The target was NAD(P)-dependent malic enzyme, which converts malate to pyruvate. The sequence used may represent one domain of it.

Target sequence: MVDVREKALEVSEEKVGKIEVNPTVPINNMEELAIAYTPGVAEVSSRIAENKEDVYKYTTKKNMVAVVTDGSAVLGLGNIGPEAAIPVMEGKAALFKRFANVDAVPISLNTQDVDEIVSHVQAIAPSFGGINLEDIVAPRCFEVERRLKETLDIPVFHDDQHGTGIVVLAALYN

Its site combined helices, strands and loops, with nonpolar residues such as V65, F99 and F157 among charged ones such as K62, D153 and D159. A 63-residue minibinder faced it with two helices.

Starting binder: MEEDEEDEEDEEEKDEELKIVLKLAKMFQEMAKKYDDNGDHKEYMAAKMVIYYFMKALLKSLI

Folding the sequences together gives this model.
């Protein structure tokens, strides 16, 4: 019989977390390095500087989601802070990949102030194609979501808002 | 009541239900791909995030 809690601890220690970052391109010789980095990368950056929509053509922004929390309403645990929330955010990131083939990154913020959360997410938003707000206590989660939706040009969702299957299905078909 | 019936069937039944959920997730990912083909990047990301929420909710309702 498997003790799920003990097994989860063992797996987390063995793997050192549930997600990792891997290059998509090889770097085994000087030609590959020159393509992946200097000088080849300068051409890619120049194209994006001239037309910012090309960031969706050439970079991970196309498929990357920030899973943002302040650690204040972590499932079953409550206000345990941003570091202790990371395993839960990693689990959600694993589900993003498994269910939607999206590369999600845990972003745990060391603040529970609405203005600071909004400002920090706005500052990092260029690196992401979407923002997923998780485990931020009500009512500030609603204010954070509202302000980010009003100011960001990428999708912003909050977990509690999307528990209905009808909204999900309508979005897919339209 | 129905979800906590007969312990000997629970794990095998839940594994099969998860397989069904994962197959649906793949179908929805393929349906959303038209946004990517059209260059609708924000809609494509929004659709995939919606797939995530729907599949999470569906999985929760089965377990």
């Amino acid at each position: 019989m498997v003790d799920v809690r003990e097994k989860a601890l063992e797996v987390s220690e063995e793997k050192v977390g549930k997600i990792e970052v891997n290059p998509t391109v090889p770097i085994n010789n000087m030609e590959e390095l020159a393509i992946a980095y200097t000088p080849g990368v300068a051409e890619v950056s120049s194209r994006i500087a001239e037309n910012k929509e090309d960031v969706y053509k050439y970079t991970t922004k196309k498929n990357m989601v920030a899973v943002v929390t302040d650690g204040s309403a972590v499932l079953g645990l409550g206000n345990i802070g941003p570091e202790a929330a990371i395993p839960v955010m990693e689990g959600k990131a694993a589900l993003f990949k498994r269910f939607a083939n999206v590369d999600a990154v845990p972003i745990s913020l060391n603040t529970q102030d609405v203005d600071e959360i909004v400002s920090h997410v706005q500052a990092i938003a260029p690196s992401f194609g979407g923002i997923n707000l998780e485990d931020i206590v009500a009512p500030r989660c609603f204010e954070v979501e509202r302000r980010l939706k009003e100011t960001l040009d990428i999708p912003v969702f909050h977990d509690d808002q999307h528990g209905t299957g009808i909204v999900v299905l309508a979005a897919l078909y339209n | 009541m129905e979800e906590d019936e007969e312990d000997e069937e629970d794990e095998e039944e839940k594994d099969e239900e998860l397989k069904i959920v994962l197959k649906l997730a793949k179908m929805f990912q393929e349906m959303a791909k038209k946004y990517d083909d059209n260059g609708d990047h924000k809609e494509y990301m929004a659709a995939k995030m919606v797939i995530y929420y729907f599949m999470k909710a569906l999985l929760k309702s089965l377990i």

All structures and outcomes here were computed, not measured. Each mutant was compared with the parent sequence, the best design up to that point. Changes always refer to the binder, and the residues they contact belong to the target.

Y35G+V50F+Y53W was predicted to impair binding. Position 35 in the first helix had no lasting contact either way. In the second helix, F50 still met F157, and W53 kept the hydrogen bond to N132 but lost D159. The binder shifted, taking its L22 and A25 off F99, possibly to accommodate the two bulkier side chains.

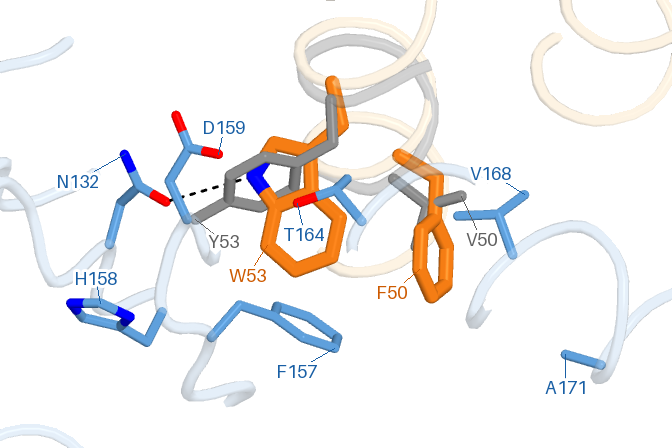
Y53W and V50F near target N132, F157 and D159, with old side chains in gray, new ones in orange and target residues in blue. Each close-up shows one of several predicted models, with close polar atoms joined by dashes; the description keeps to bonds found in a majority of the models.

A47W left predicted binding essentially unchanged. Neither residue engaged the target from this second-helix position, which probably explained the tolerance for a large ring. The parent was retained.

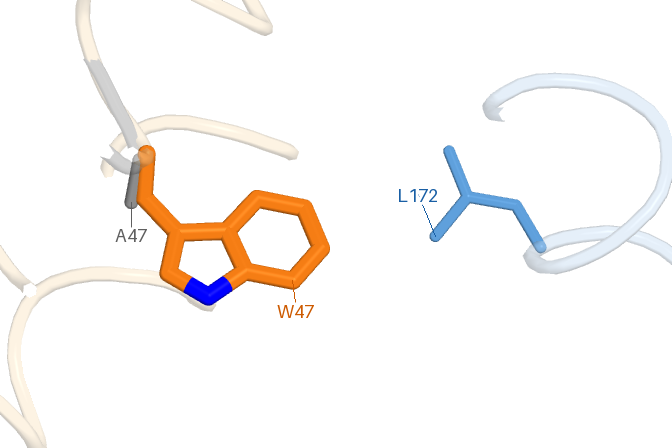
A47W near target L172.

With K42L+Y44D+M45I, predicted binding was sharply reduced. In the second helix, L42 touched I154 but gave up lysine's salt bridge and backbone hydrogen bond to D153. D44 lost the tyrosine's contact with K62, and branched I45 exchanged M64 for V102. Any of these could have contributed.

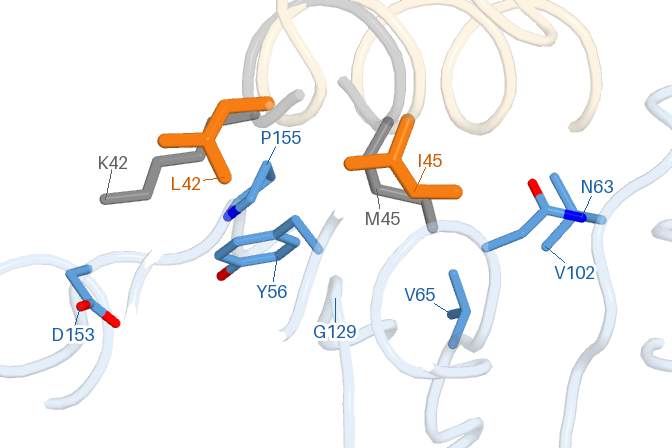
M45I and K42L near target N63, V65, D153 and P155.

A25G was predicted to be neutral and was not adopted. Removing this first-helix methyl group left only a glancing contact with F99, while binder F28 gained a backbone hydrogen bond to Y173, perhaps in compensation.

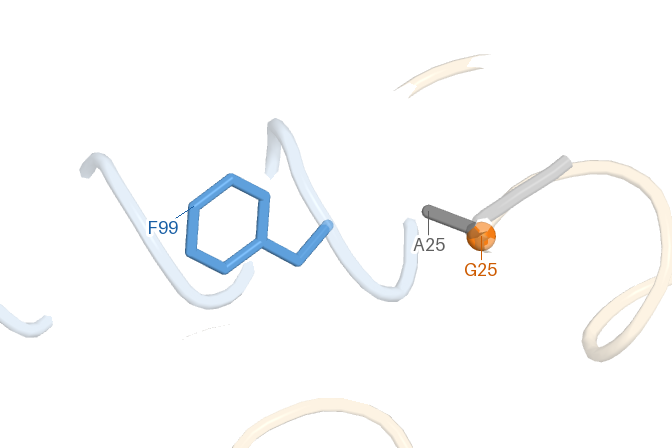
A25G beside target F99.

A25L+V50T+M55A was predicted to diminish binding. L25 and the second helix's A55 both still touched F99, but the more polar T50 only grazed F157. A poorer fit around these two rings was plausible, although no single change could be blamed.

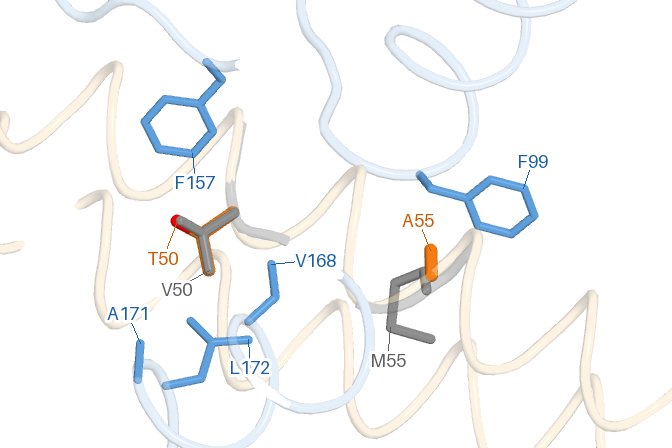
V50T and M55A near target F99 and F157.

K42R was predicted to improve binding. Arginine preserved lysine's interactions with D153, added a salt bridge to E53 and lay against Y56. Its longer reach and broad guanidinium group apparently let it serve both acidic residues. This mutant became the parent sequence.

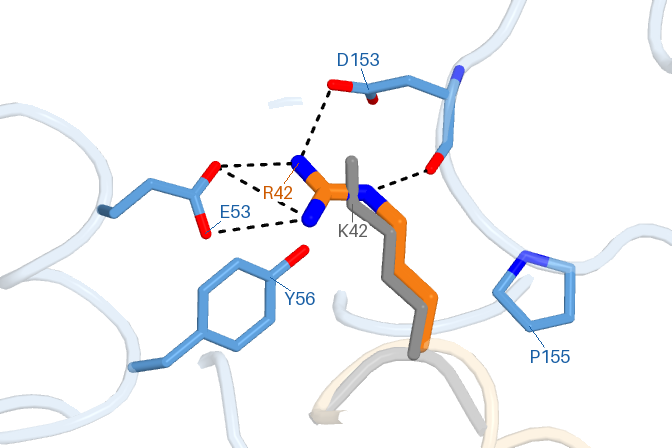
K42R near target E53, Y56 and D153.

M45D was predicted to be highly deleterious. Methionine had nestled among N63, M64, V65, G129 and P155, whereas aspartate reached only G129. The short carboxylate probably left this space unfilled and was costly to strip of water.

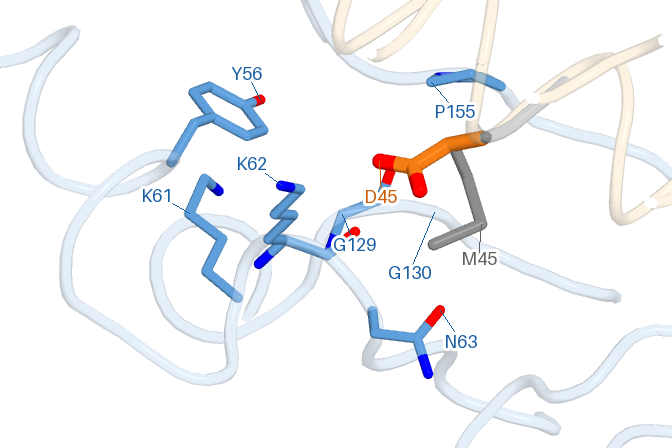
M45D near target N63, G129 and P155.

Predicted binding fell steeply with R42D+I51L+M55L. The two second-helix leucines maintained their predecessors' contacts, L51 with A100 and L55 with F99. D42, however, lost both salt bridges and touched only P155. Placing a negative charge near E53 and D153 was the likeliest cause.

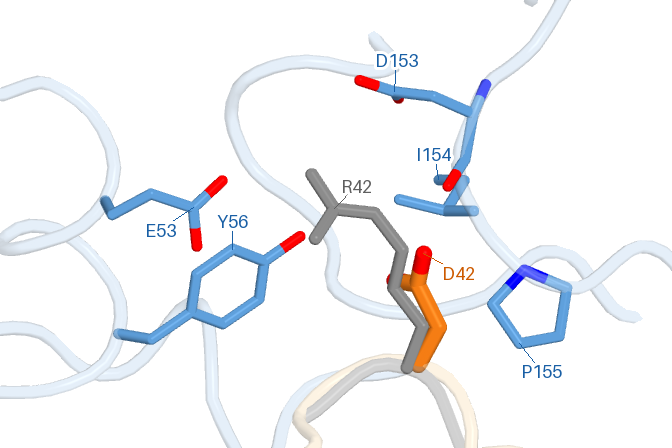
R42D near target E53, D153 and P155.

L22D+F28R+D36E, all in the first helix, was predicted to be harmful. E36 preserved a salt bridge to K62, and D22 formed one with R98 but left F99. R28 lost phenylalanine's contacts with L169 and Y173. The new ion pair apparently could not repay the lost nonpolar contact.

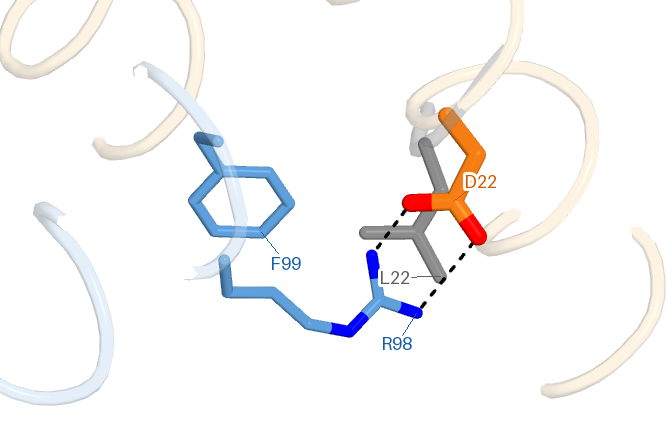
L22D beside target R98 and F99.

F28V+A32G+A46Q was predicted to impair binding severely. V28 no longer reached L169 or Y173, and G32 lost alanine's faint touch on Y173. In the second helix, Q46 still met P155 and F157, but the binder's D36 and R42 lost their salt bridges to K62 and E53, respectively. The smaller residues may have loosened the first helix while glutamine crowded the second.

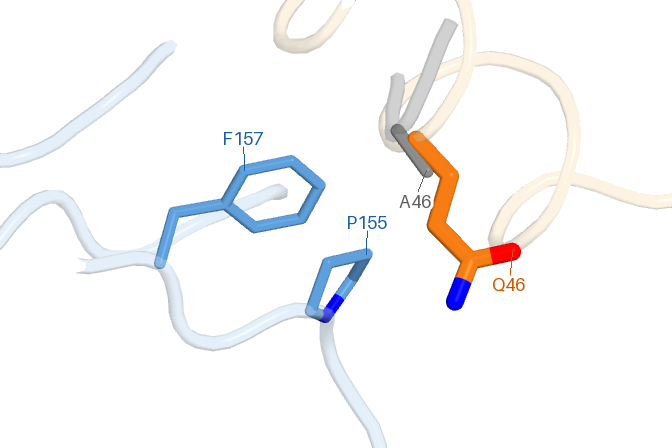
A46Q beside target P155 and F157.

M49L reduced predicted binding. Leucine kept this second-helix position against V65, F96 and F157 but lost N132, and binder Y52 lost its hydrogen bond to E134. Since both side chains are hydrophobic, methionine's length and flexibility probably made the difference.

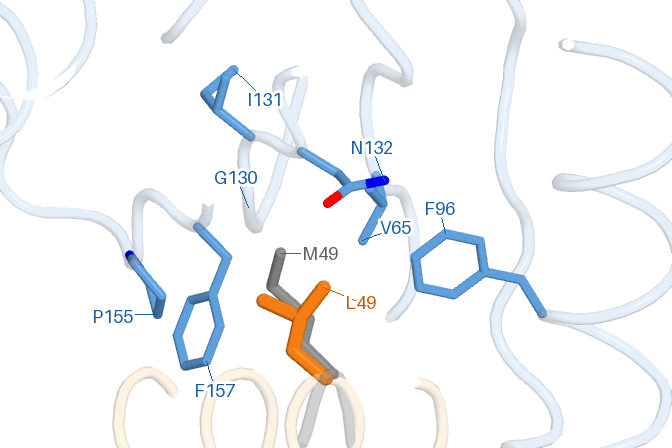
M49L among target V65, F96, N132 and F157.

E11R+R42W+M49A was predicted to be deleterious. R11, in the first helix, merely brushed M1. W42 rested on I154 and P155 in place of arginine's salt bridges, and A49 retained only F157. Both losses agreed with earlier mutants, but their effects could not be separated.

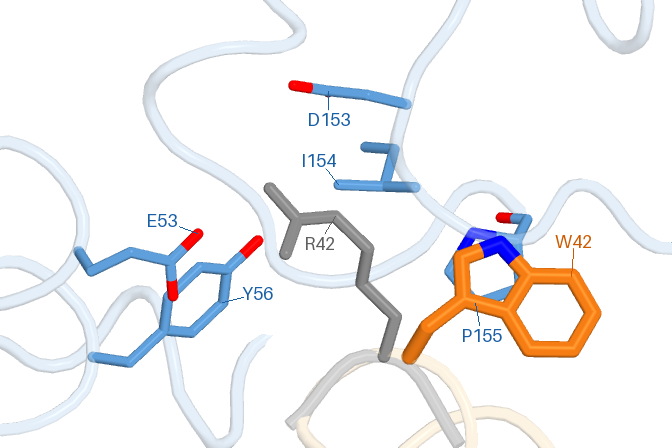
R42W near target E53, D153, I154 and P155.

L22I+Q29E+Y44E was predicted to diminish binding greatly. I22 kept R98 but lost F99. Further along the first helix, E29 hydrogen-bonded to N101 instead of the F99 backbone, and E44 gained a salt bridge to K62. Unlike glutamine, glutamate cannot donate a hydrogen bond to a backbone carbonyl, so a weaker hold around F99 may have outweighed the gains.

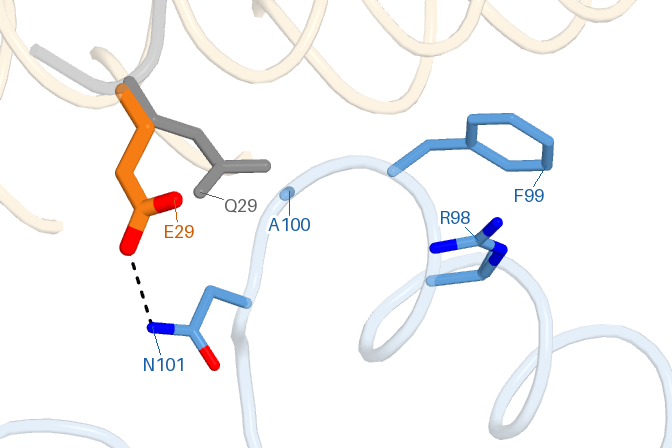
Q29E near target F99, A100 and N101.

E17Q+L18F+H41Y was predicted to boost binding. Position 17 stayed clear of the target, but F18 reached F99 from the first helix, as leucine had not. In the second helix, Y41 kept histidine's contact with Y56 and added K62. Either larger ring could have helped by covering more surface. All three changes entered the parent sequence.

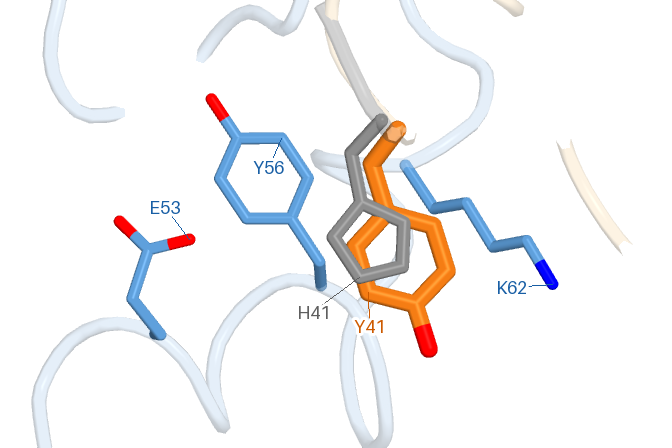
H41Y near target Y56 and K62.

V21I+Y53H+F54Q was predicted to be beneficial. I21 remained against F99 from the first helix, and the compact H53 retained tyrosine's hydrogen bond to N132 and its contacts with F157 and D159. Next to it, Q54 traded phenylalanine's contacts with I166 and L169 for T164, G165 and V168, hydrogen-bonding to the G165 backbone. An amide may have suited this backbone better than a ring, though it was never tested alone. All three changes were carried forward.

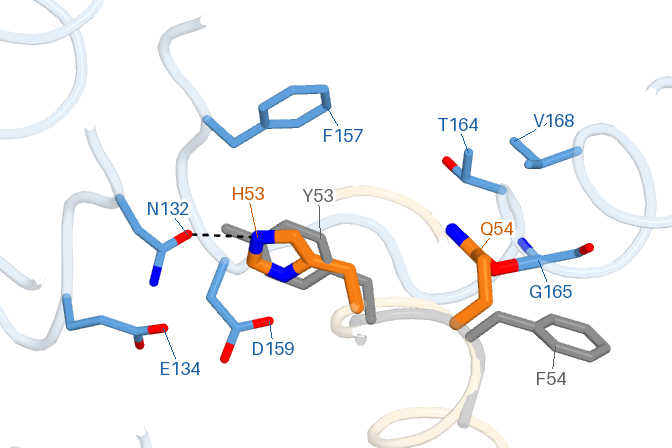
Y53H and F54Q near target N132, F157, D159 and G165.

With E6H+Q29R+R42K, predicted binding was about the same, and the parent stood. Position 6, in a loop, stayed off the target, and R29 reproduced glutamine's interactions with F99 and A100. K42 held D153 and Y56 but lost E53. The contacts did not explain why this reversion cost so little when K42R alone had been predicted to help.

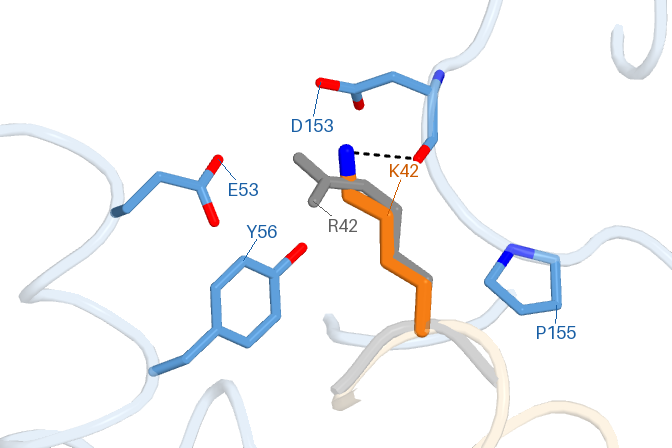
R42K near target E53, Y56 and D153.

The best design was therefore E17Q+L18F+V21I+H41Y+K42R+Y53H+F54Q. It had a confidently modelled interface and was predicted to bind far better than the starting binder.

Final binder: MEEDEEDEEDEEEKDEQFKIILKLAKMFQEMAKKYDDNGDYREYMAAKMVIYHQMKALLKSLI

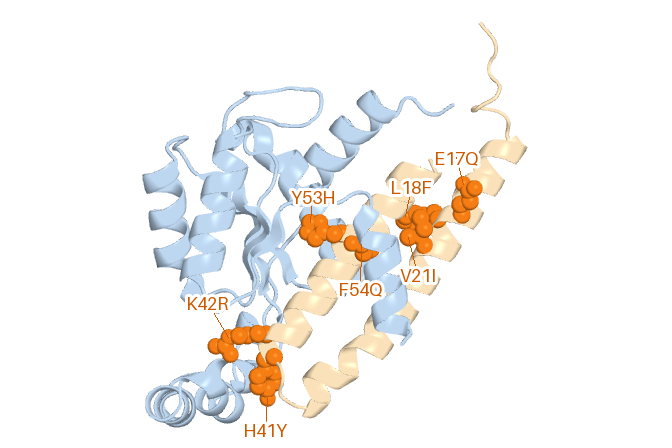
The final complex, with the target in pale blue, the binder in pale orange and side chains differing from the start as orange spheres.

For this target, the predictions favored a second helix anchored by flexible methionines at binder positions 45 and 49, both near target V65, and by a positive charge at 42, with arginine able to pair with both target E53 and D153. They disfavored aspartate at 45, shorter side chains at 49, and mutants lacking the positive charge at 42.

On evidence from combined changes, they also favored nonpolar binder residues at 18, 21 and 22 around target F99, aromatic rings at 28 and 41, and a hydrogen-bond donor at 29. Histidine at 53 and glutamine at 54 appeared to suit target N132 and the G165 backbone. Mutants that gained a peripheral salt bridge while giving up contact with F99 fared poorly, as did added bulk at 50 and 53 together, whereas enlarging position 47, which made no lasting contact, brought no predicted benefit.